# Antibody mutations against an ANTAR domain-containing protein

The target is an ANTAR domain-containing protein from Mycolicibacterium sphagni.

Target sequence: MRTFSRAHVLTARLRTALLVRPVIDRVVGLIRGRSGRSAEHALSHLRAISQAEQRKLVDVAQSLVDEAVRRARPRTSPAPGV

Starting Fv, with heavy (H:) and light (L:) chains each numbered sequentially: VH: QVQLQETGGGLVQPGGSMKISCVTSGFEFHLYSMSWVRQSPGKGLEWVAEINPEFLGGTTYYAPSVKGRFTVSRDDSQNMVYLQMNNLRAEDTGIYYCAQILYVGSAMKYWGQGTTVTVSS VL: DIVLTQTPLTLPVSPGQRATISCRASQSVLWSGRNYLNWYQQKPGQPPKLLVHAASNLASGVPARFSGSGSGTDFTLTIHPVEPEDFATYYCQQSLALPITFGGGTKLEIK

Backbone model:
Amino acid sequence: MRTFSRAHVLTARLRTALLVRPVIDRVVGLIRGRSGRSAEHALSHLRAISQAEQRKLVDVAQSLVDEAVRRARPRTSPAPGV
Amino acid sequence: QVQLQETGGGLVQPGGSMKISCVTSGFEFHLYSMSWVRQSPGKGLEWVAEINPEFLGGTTYYAPSVKGRFTVSRDDSQNMVYLQMNNLRAEDTGIYYCAQILYVGSAMKYWGQGTTVTVSS
Amino acid sequence: DIVLTQTPLTLPVSPGQRATISCRASQSVLWSGRNYLNWYQQKPGQPPKLLVHAASNLASGVPARFSGSGSGTDFTLTIHPVEPEDFATYYCQQSLALPITFGGGTKLEIK
């Protein structure tokens, strides 16, 4: 059984926070732009979906971003991020 | 326990109109997009319409075969989704299902039992 | 429109055997590392039931004898071993692009 040091655990948590925040912020902006809802309201909806589907908040946020991008593209356009 | 139930189907003449409904319970309806899918022996399963939840702007989407004739709507206070169908054609005949769209893979997880729409003279 | 072609149209198998159902998409359904391809089972008089989402993820409550695989344009649903309750029609469905489309179905029949 491997034991992570306290410093390794803290570093992993910081990396996760830095990667997760931009996606969540993009989804909050998307929701505010579409519905005019506050950032707190948008985040509350993301948490509720995360609980209902038993998925991490970042994964829910990414699903919303991906759908919005897909629905905005012309039918024959290449996938984003290539 | 999740339940979806469609109602309002029946016989209608070509060119006529009909509104069908789907009542839901057992999930947080206001968080989810809902879809209408129809099925007929000649065409199999065919996606008809989709409506986003209000917090995503309530946006609606339609299959080309029904755009301009069908209108999807929802009432979150009653946990209901509706499909108004105008200028009906024989090819609109089928069983109409409502379905909840999950965020994971945009999969249709929960389906109603369906209501039958028959367009015949 | 993304056209999904399922083969075979009818698949006779005996219980205990392996069933392999194919779905081909006219355009790739892979986007941002995810395959937007779902599988459904339908029995007579019932609505479709979700089996697999995103090509390979079993929906909750679906037995482990079901598996999905493939990427891009070529996808497979495998049932092994086939049980008596598995005789039904199976549909693939893409969720990448509007309009959402379904395959024509594969009827799994007792041999």
């Amino acid at each position: 059984m491997r034991t992570f040091s306290r410093a390794h655990v803290l570093t992993a948590r910081l990396r996760t926070a830095l990667l997760v925040r931009p996606v969540i912020d993009r989804v909050v902006g998307l929701i505010r732009g579409r519905s005019g809802r506050s950032a707190e309201h948008a985040l509350s909806h993301l948490r509720a979906i995360s609980q209902a589907e038993q998925r991490k908040l970042v994964d829910v946020a990414q699903s919303l971003v991906d759908e919005a991008v897909r629905r905005a593209r012309p039918r024959t356009s290449p996938a984003p991020g290539v | 326990q999740v339940q979806l139930q469609e109602t309002g189907g029946g016989l209608v003449q070509p060119g006529g109109s009909m509104k069908i409904s789907c009542v839901t319970s057992g999930f947080e309806f206001h968080l989810y997009s809902m879809s209408w899918v129809r099925q007929s022996p000649g065409k199999g399963l065919e996606w008809v319409a989709e409506i986003n939840p209000e917090f995503l702007g309530g946006t609606t989407y339609y299959a080309p075969s029904v755009k301009g004739r069908f209108t999807v709507s929802r009432d979150d206070s009653q946990n209901m989704v509706y499909l108004q169908m105008n200028n009906l054609r024989a090819e609109d005949t089928g069983i109409y299902y409502c379905a909840q769209i999950l965020y994971v893979g945009s999969a249709m997880k929960y389906w109603g039992q369906g209501t039958t729409v028959t367009v015949s003279s | 429109d993304i056209v999904l072609t399922q083969t075979p149209l009818t698949l006779p198998v005996s219980p205990g055997q392996r069933a392999t159902i194919s779905c081909r998409a006219s355009q790739s359904v892979l986007w941002s590392g995810r395959n937007y391809l779902n599988w459904y089972q339908q029995k007579p008089g019932q609505p479709p039931k979700l089996l697999v989402h995103a090509a390979s993820n079993l929906a909750s409550g679906v037995p482990a004898r079901f598996s999905g695989s493939g990427s891009g344009t070529d996808f497979t649903l495998t049932i092994h071993p086939v049980e008596p309750e598995d005789f039904a029609t199976y549909y693939c469905q893409q969720s990448l692009a509007l309009p959402i489309t379904f395959g024509g179905g594969t009827k799994l029949e007792i041999k």

All structures and binding effects here are model predictions, so experiments might show something different.

## Trial 1: H:Y103R and L:L96S

H:Tyr103 contacts the target's Ile49, Glu53 and Leu64, while L:Leu96 lies against its Arg70. Is predicted binding diminished in this variant?

Prediction: No, it is about the same, and the starting design remains the reference. H:Arg103 gains a salt bridge to target Glu67, while L:Ser96 keeps only a backbone hydrogen bond to Arg70. Gains and losses may cancel.

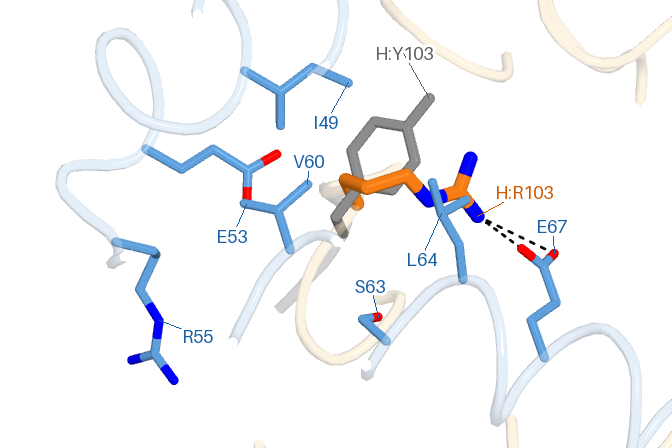
H:Y103R near target Ile49, Glu53, Leu64 and Glu67, with the old side chain gray, the new one orange and target residues blue. Dashes in these pictures mark polar contacts in a single prediction; the description keeps to bonds found in a majority of the models.

## Trial 2: H:F55N, H:G57Q and H:V104Q

H:Phe55 rests on target Ile31 and His45, H:Gly57 grazes Arg34 and Ser35, and H:Val104 meets Glu53 and Arg55. Should this variant bind worse than the reference?

Prediction: Yes, far worse, so it is dropped. H:Asn55 and H:Gln57 make new hydrogen bonds, but the Ile31 contact, two hydrogen bonds to Glu53 and H:Glu54's salt bridge to target Arg37 disappear. The new polar contacts probably cannot repay those losses.

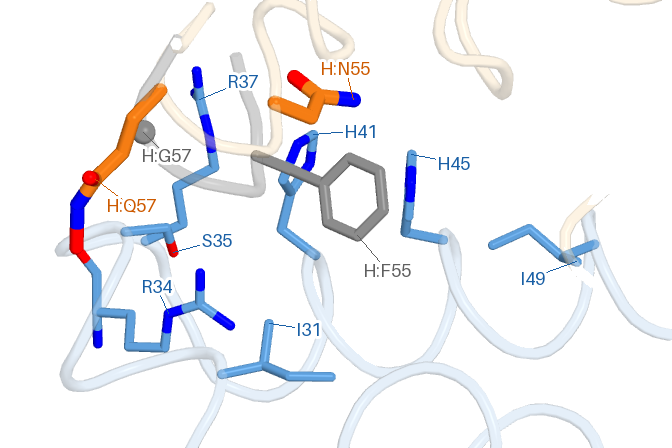
H:F55N and H:G57Q near target Ile31, Arg34, Arg37 and His45.

## Trial 3: H:V104S and L:S32N

H:Val104 touches target Arg55 and makes a backbone hydrogen bond with Glu53. L:Ser32 has no lasting contact. Do these mutations reduce predicted affinity?

Prediction: No, they raise it, and this becomes the reference. H:Ser104 preserves both contacts, and L:Asn32 hydrogen-bonds to target Asp66. The longer amide's reach may explain the gain, though neither mutation is tested alone.

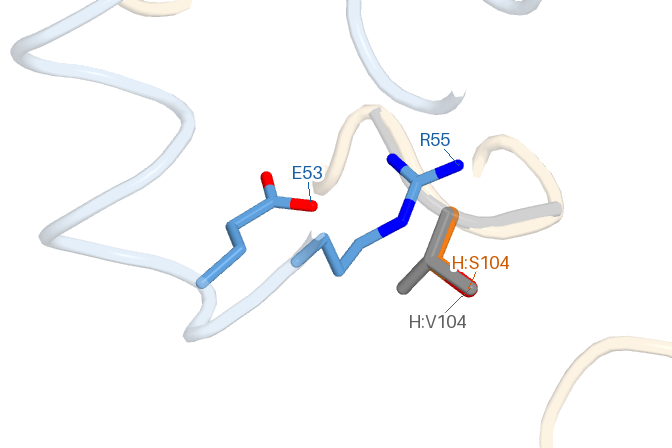
H:V104S beside target Glu53 and Arg55.

## Trial 4: H:F55P and H:L56G

H:Phe55 contacts target Ile31, Ser35, Arg37 and His45, and H:Leu56 touches Leu64. Is the variant expected to outperform the reference at binding?

Prediction: No, it underperforms badly and is discarded. H:Pro55 retains only His45, and H:Gly56 merely brushes Arg34. Shrinking both residues probably uncovers a hydrophobic patch and may reshape CDR-H2.

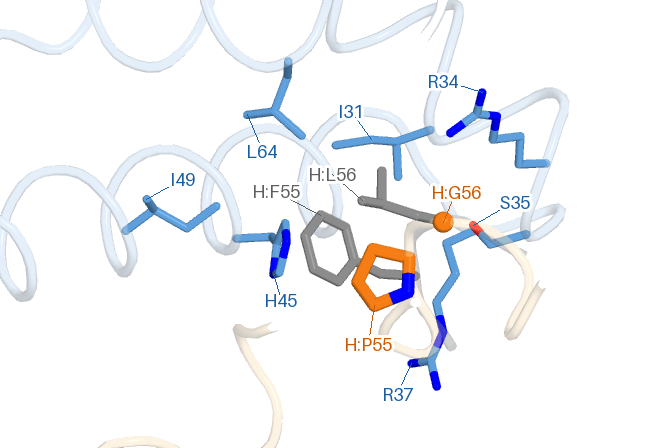
H:F55P and H:L56G near target Ile31, His45 and Leu64.

## Trial 5: H:Y103H and H:S104V

H:Tyr103 lies against target Ile49, Glu53 and Leu64, and H:Ser104 against Arg55. Both form backbone hydrogen bonds with Glu53. Is the variant likely to be stickier?

Prediction: No, likely about the same, so the reference stands. H:His103 still reaches Ile49 and Leu64, and H:Val104 adds Val60. Both bonds to Glu53 survive, which may explain the tolerance.

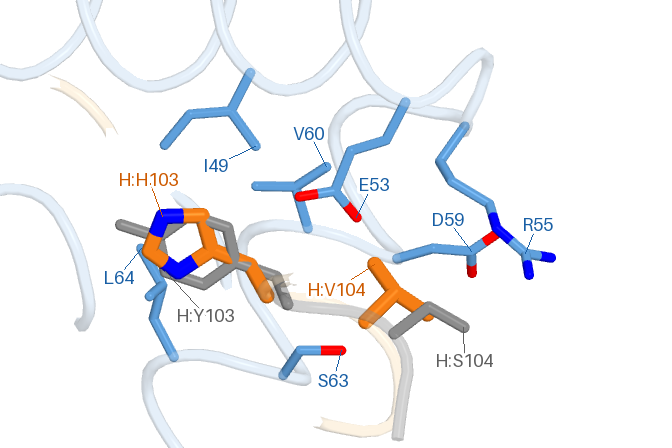
H:Y103H and H:S104V near target Ile49, Glu53, Val60 and Leu64.

## Trial 6: L:W31F and L:L96F

L:Trp31 covers target Asp66, Val69 and Arg70, and L:Leu96 also meets Arg70. Is this pair predicted to be favourable or unfavourable for binding?

Prediction: Favourable, and both mutations are carried forward. The phenylalanines touch the same target residues, so the contacts alone do not explain the gain. Their flat rings may fit better around the arginine.

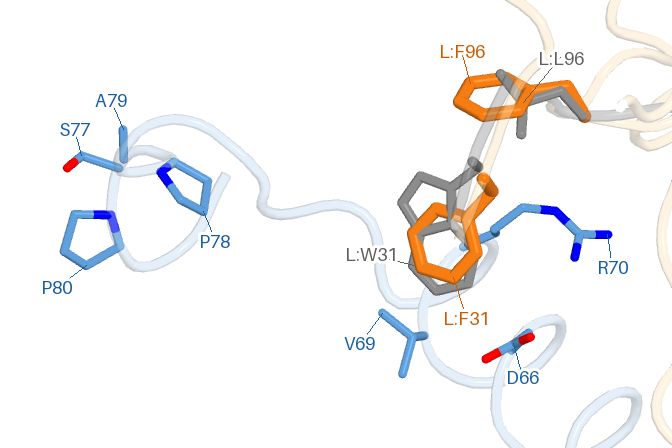
L:W31F and L:L96F near target Asp66, Val69 and Arg70.

## Trial 7: H:N52A, H:L56W and H:L102I

H:Asn52 skims target Arg34 and Arg71, H:Leu56 touches Leu64, and H:Leu102 contacts Glu53. Do these mutations diminish modelled binding?

Prediction: No, they enhance it, giving a new reference. H:Trp56 spans Leu30, Ile31, Arg34, Leu64 and Ala68, with a backbone hydrogen bond to Arg34 and another hydrogen bond to Glu67. H:Ala52 and H:Ile102 make little or no contact. The indole, a broad nonpolar surface with an NH donor, is the likeliest contributor.

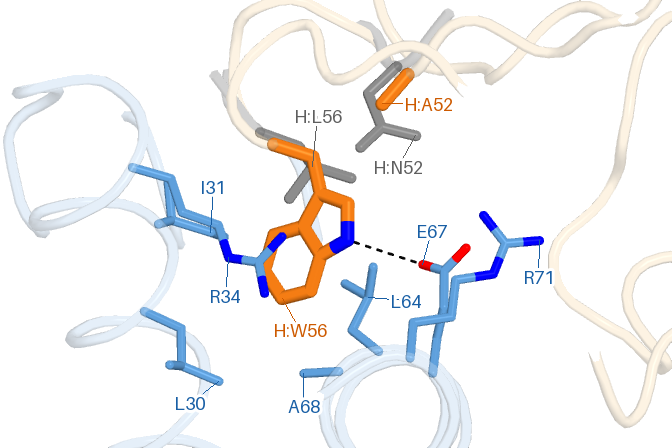
H:L56W and H:N52A near target Leu30, Ile31, Arg34, Leu64 and Glu67.

## Trial 8: H:H30D, H:L31I and H:E50N

H:His30 grazes target His45, and H:Leu31 contacts His45, Ala48 and Ile49. H:Glu50 forms a salt bridge with Arg71, close to the like-charged Glu67. Should we expect weaker binding than the reference?

Prediction: Yes, much weaker, so the variant is set aside. H:Asp30 and H:Ile31 keep similar contacts, but H:Asn50 loses the salt bridge and the binder shifts on the target. That charge pair may help anchor it.

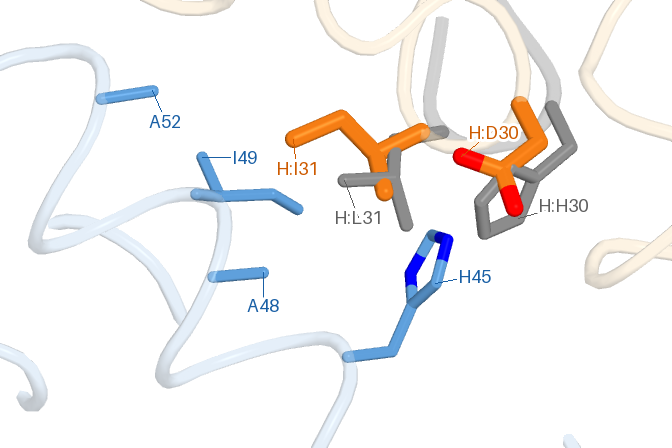
H:L31I and H:H30D near target His45, Ala48 and Ile49.

## Trial 9: H:L31G, L:F31Y and L:F96A

H:Leu31 sits against target His45, Ala48 and Ile49, L:Phe31 against Asp66, Val69 and Arg70, and L:Phe96 against Arg70. Does this set lower computed affinity?

Prediction: Yes, sharply, and the reference is kept. L:Tyr31 preserves its contacts, but H:Gly31 and L:Ala96 hardly reach the target. Losing packing at two separate sites is the probable cause.

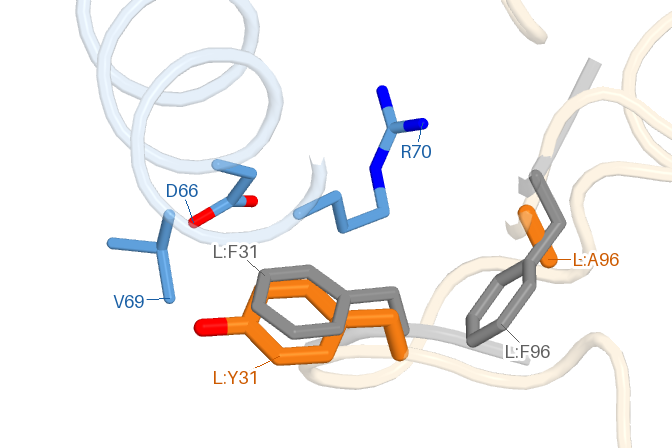
L:F31Y and L:F96A beside target Asp66, Val69 and Arg70.

## Trial 10: H:W56L and H:Y103H

H:Trp56 fills the target patch around Leu30, Ile31 and Leu64, while H:Tyr103 meets Ile49, Glu53 and Leu64. Does the variant beat the reference in predicted binding?

Prediction: No, it underperforms and is dropped. H:His103 keeps tyrosine's contacts, whereas H:Leu56 only skims the patch and loses both hydrogen bonds. Since H:His103 is tolerated in trial 5, the missing tryptophan is the likelier cause.

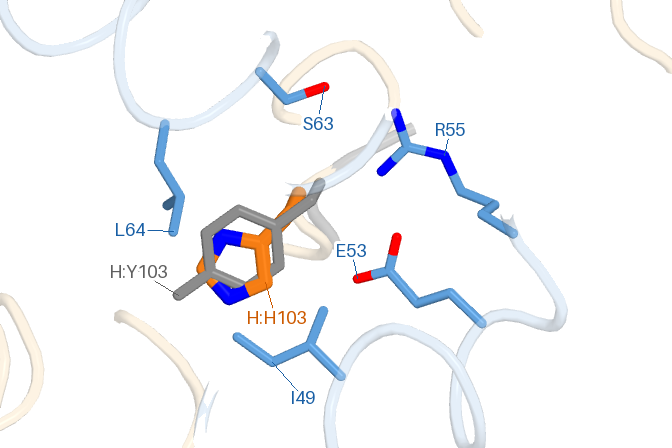
H:Y103H near target Ile49, Glu53 and Leu64.

## Trial 11: L:R34H and L:S95T

L:Arg34 sits near the target's like-charged Arg55, and L:Ser95 makes a backbone hydrogen bond with Arg70. Are these mutations likely to make the binder stickier?

Prediction: No, binding is likely little changed, and the reference stays. L:His34 brushes Asp66, and L:Thr95 retains the bond. Removing the like-charge pairing brings no evident benefit, perhaps because solvent already screens it.

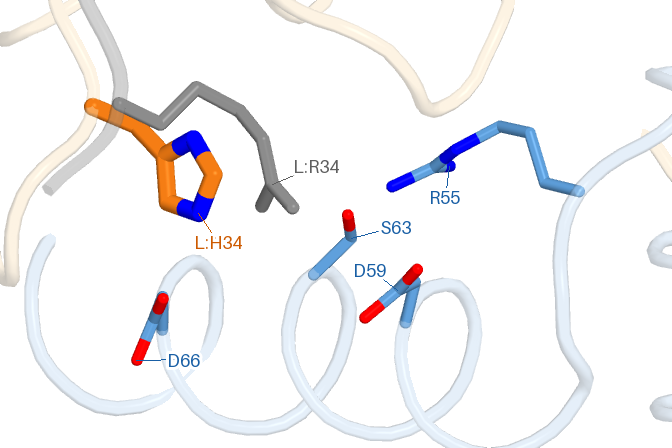
L:R34H near target Arg55 and Asp66.

## Trial 12: H:F55Y and L:Y36F

H:Phe55 contacts target Ile31, Ser35 and His45, and L:Tyr36 leans on Arg70. Is adding one hydroxyl and removing another expected to help or hurt binding?

Prediction: It hurts, so neither mutation is kept. Both rings hold their contacts and H:Tyr55 adds Arg37, but H:Trp56 loses its hydrogen bond to Glu67. A disturbed CDR-H2 is one possible explanation.

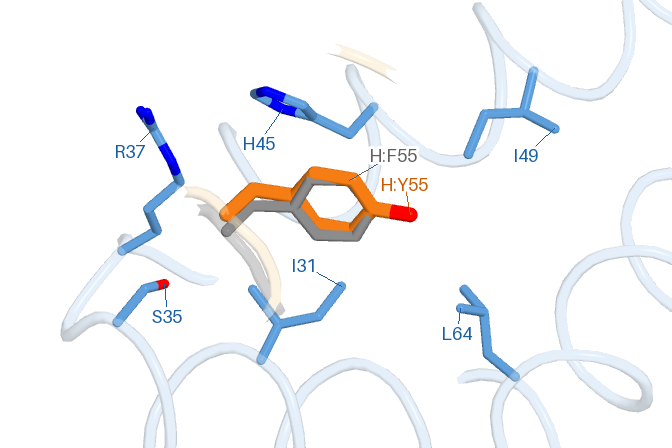
H:F55Y near target Ile31, Ser35, Arg37 and His45.

## Trial 13: H:E50D, H:I102Y and H:Y103E

H:Glu50 pairs with target Arg71, H:Ile102 grazes Glu53, and H:Tyr103 contacts Ile49, Glu53 and Leu64. Is predicted binding diminished?

Prediction: Yes, and the reference is retained. H:Tyr102 gains contact with Glu53, but H:Asp50 seems too short for the salt bridge. H:Glu103 leaves Ile49 and Leu64, and H:Ser104 loses its contacts too. A carboxylate probably suits neither that nonpolar surface nor the acidic Glu53.

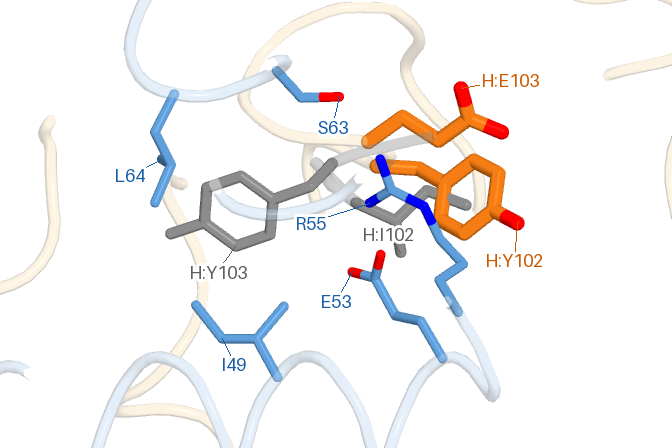
H:Y103E and H:I102Y near target Ile49, Glu53 and Leu64.

## Trial 14: H:G57D, H:S104P and L:S95G

H:Gly57 skims target Arg34, while H:Ser104 and L:Ser95 form backbone hydrogen bonds with Glu53 and Arg70, respectively. Should this variant bind worse than the reference?

Prediction: Yes, far worse, and it is discarded. H:Asp57 contacts Arg34 and L:Gly95 keeps its bond, but H:Pro104, lacking a backbone NH, loses its bond to Glu53. H:Tyr103 also lets go of Glu53, and H:Trp56 loses its Glu67 bond. New hydrogen bonds elsewhere apparently cannot compensate.

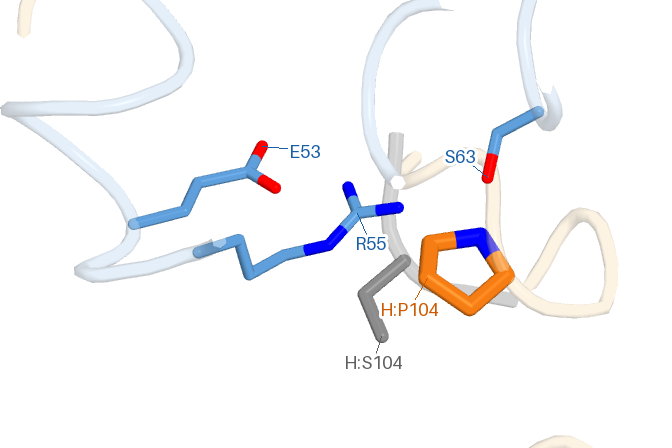
H:S104P beside target Glu53 and Arg55.

## Trial 15: H:L31I and L:R34P

H:Leu31 contacts target His45, Ala48 and Ile49, and L:Arg34 lies near Arg55. Do these mutations reduce modelled affinity?

Prediction: No, they leave it about as it is, and the reference holds. H:Ile31 keeps Ala48 and Ile49, while L:Pro34 makes no lasting contact. This suggests that a similar aliphatic residue suffices at H:31 and that L:Arg34 contributes little.

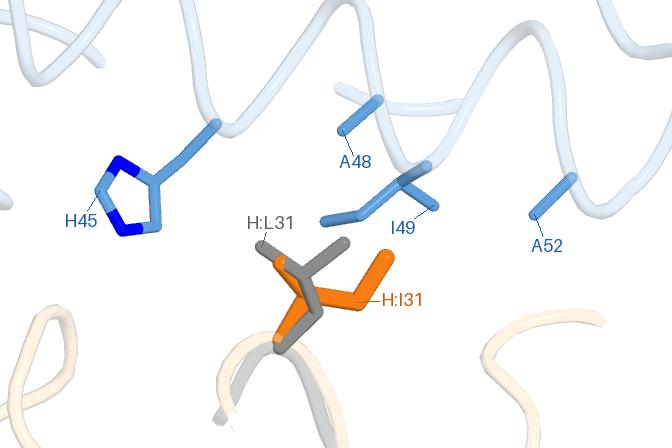
H:L31I near target His45, Ala48 and Ile49.

## Trial 16: H:W56L and H:I102T

H:Trp56 covers the target patch around Ile31 and Leu64 and hydrogen-bonds to Arg34 and Glu67. H:Ile102 only brushes Glu53. Is the variant predicted to outperform the reference?

Prediction: No, it binds less well and is dropped. H:Thr102 stays peripheral, while H:Leu56 keeps only Leu64. As in trial 10, leucine appears too small to replace the indole.

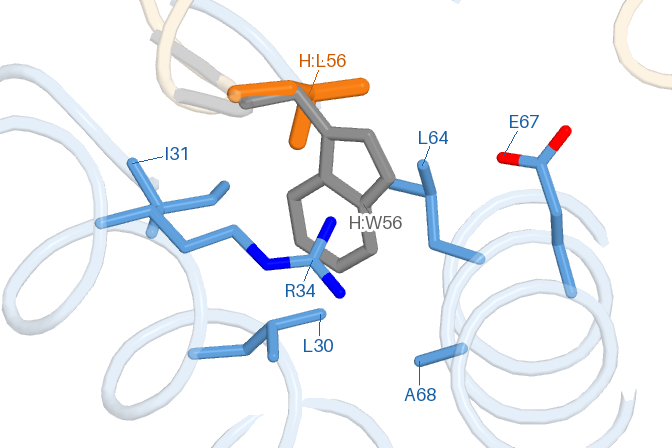
H:W56L near target Leu30, Ile31, Arg34, Leu64 and Glu67.

## The final design

The best design comes from trial 7 and is predicted to bind far better than the start. It carries H:N52A, H:L56W, H:L102I, H:V104S, L:W31F, L:S32N and L:L96F.

Final sequence: VH: QVQLQETGGGLVQPGGSMKISCVTSGFEFHLYSMSWVRQSPGKGLEWVAEIAPEFWGGTTYYAPSVKGRFTVSRDDSQNMVYLQMNNLRAEDTGIYYCAQIIYSGSAMKYWGQGTTVTVSS VL: DIVLTQTPLTLPVSPGQRATISCRASQSVLFNGRNYLNWYQQKPGQPPKLLVHAASNLASGVPARFSGSGSGTDFTLTIHPVEPEDFATYYCQQSFALPITFGGGTKLEIK

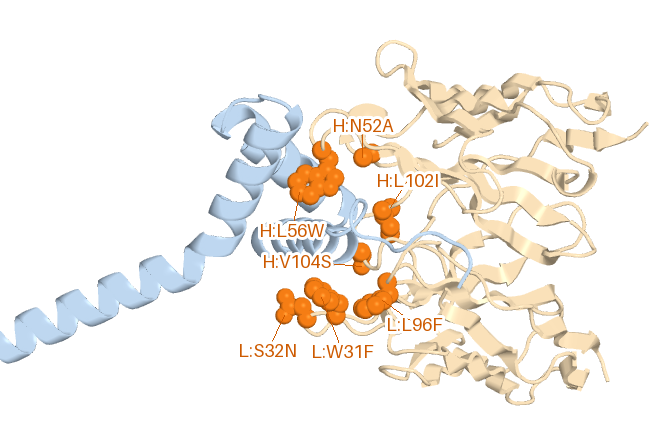
The final complex, with the target pale blue, the binder pale orange and side chains that differ from the start as orange spheres.

## What this target wants

Because mutations come in groups, preferences at single positions are inferences. The predictions favour aromatic coverage of the target's helices: H:Phe55 at Ile31 and His45, H:Trp56 across Leu30, Ile31 and Leu64, and L:Phe31 and L:Phe96 around Arg70. Leucine or isoleucine suits H:31, against Ala48 and Ile49. At H:103, tyrosine, histidine and arginine all reach Ile49 and Leu64.

The favoured polar contacts pair H:Glu50 with target Arg71, H:Glu54 with Arg37, L:Asn32 with Asp66, and the backbone at H:103 and H:104 with Glu53. Serine or valine serves at H:104, and L:34 appears permissive.

The predictions argue against shrinking the hydrophobic contacts, especially several at once. Replacing H:Phe55 or H:Gly57, shortening or neutralising H:Glu50, and placing glutamate at H:103 or proline or glutamine at H:104 all occur only in variants predicted to bind worse.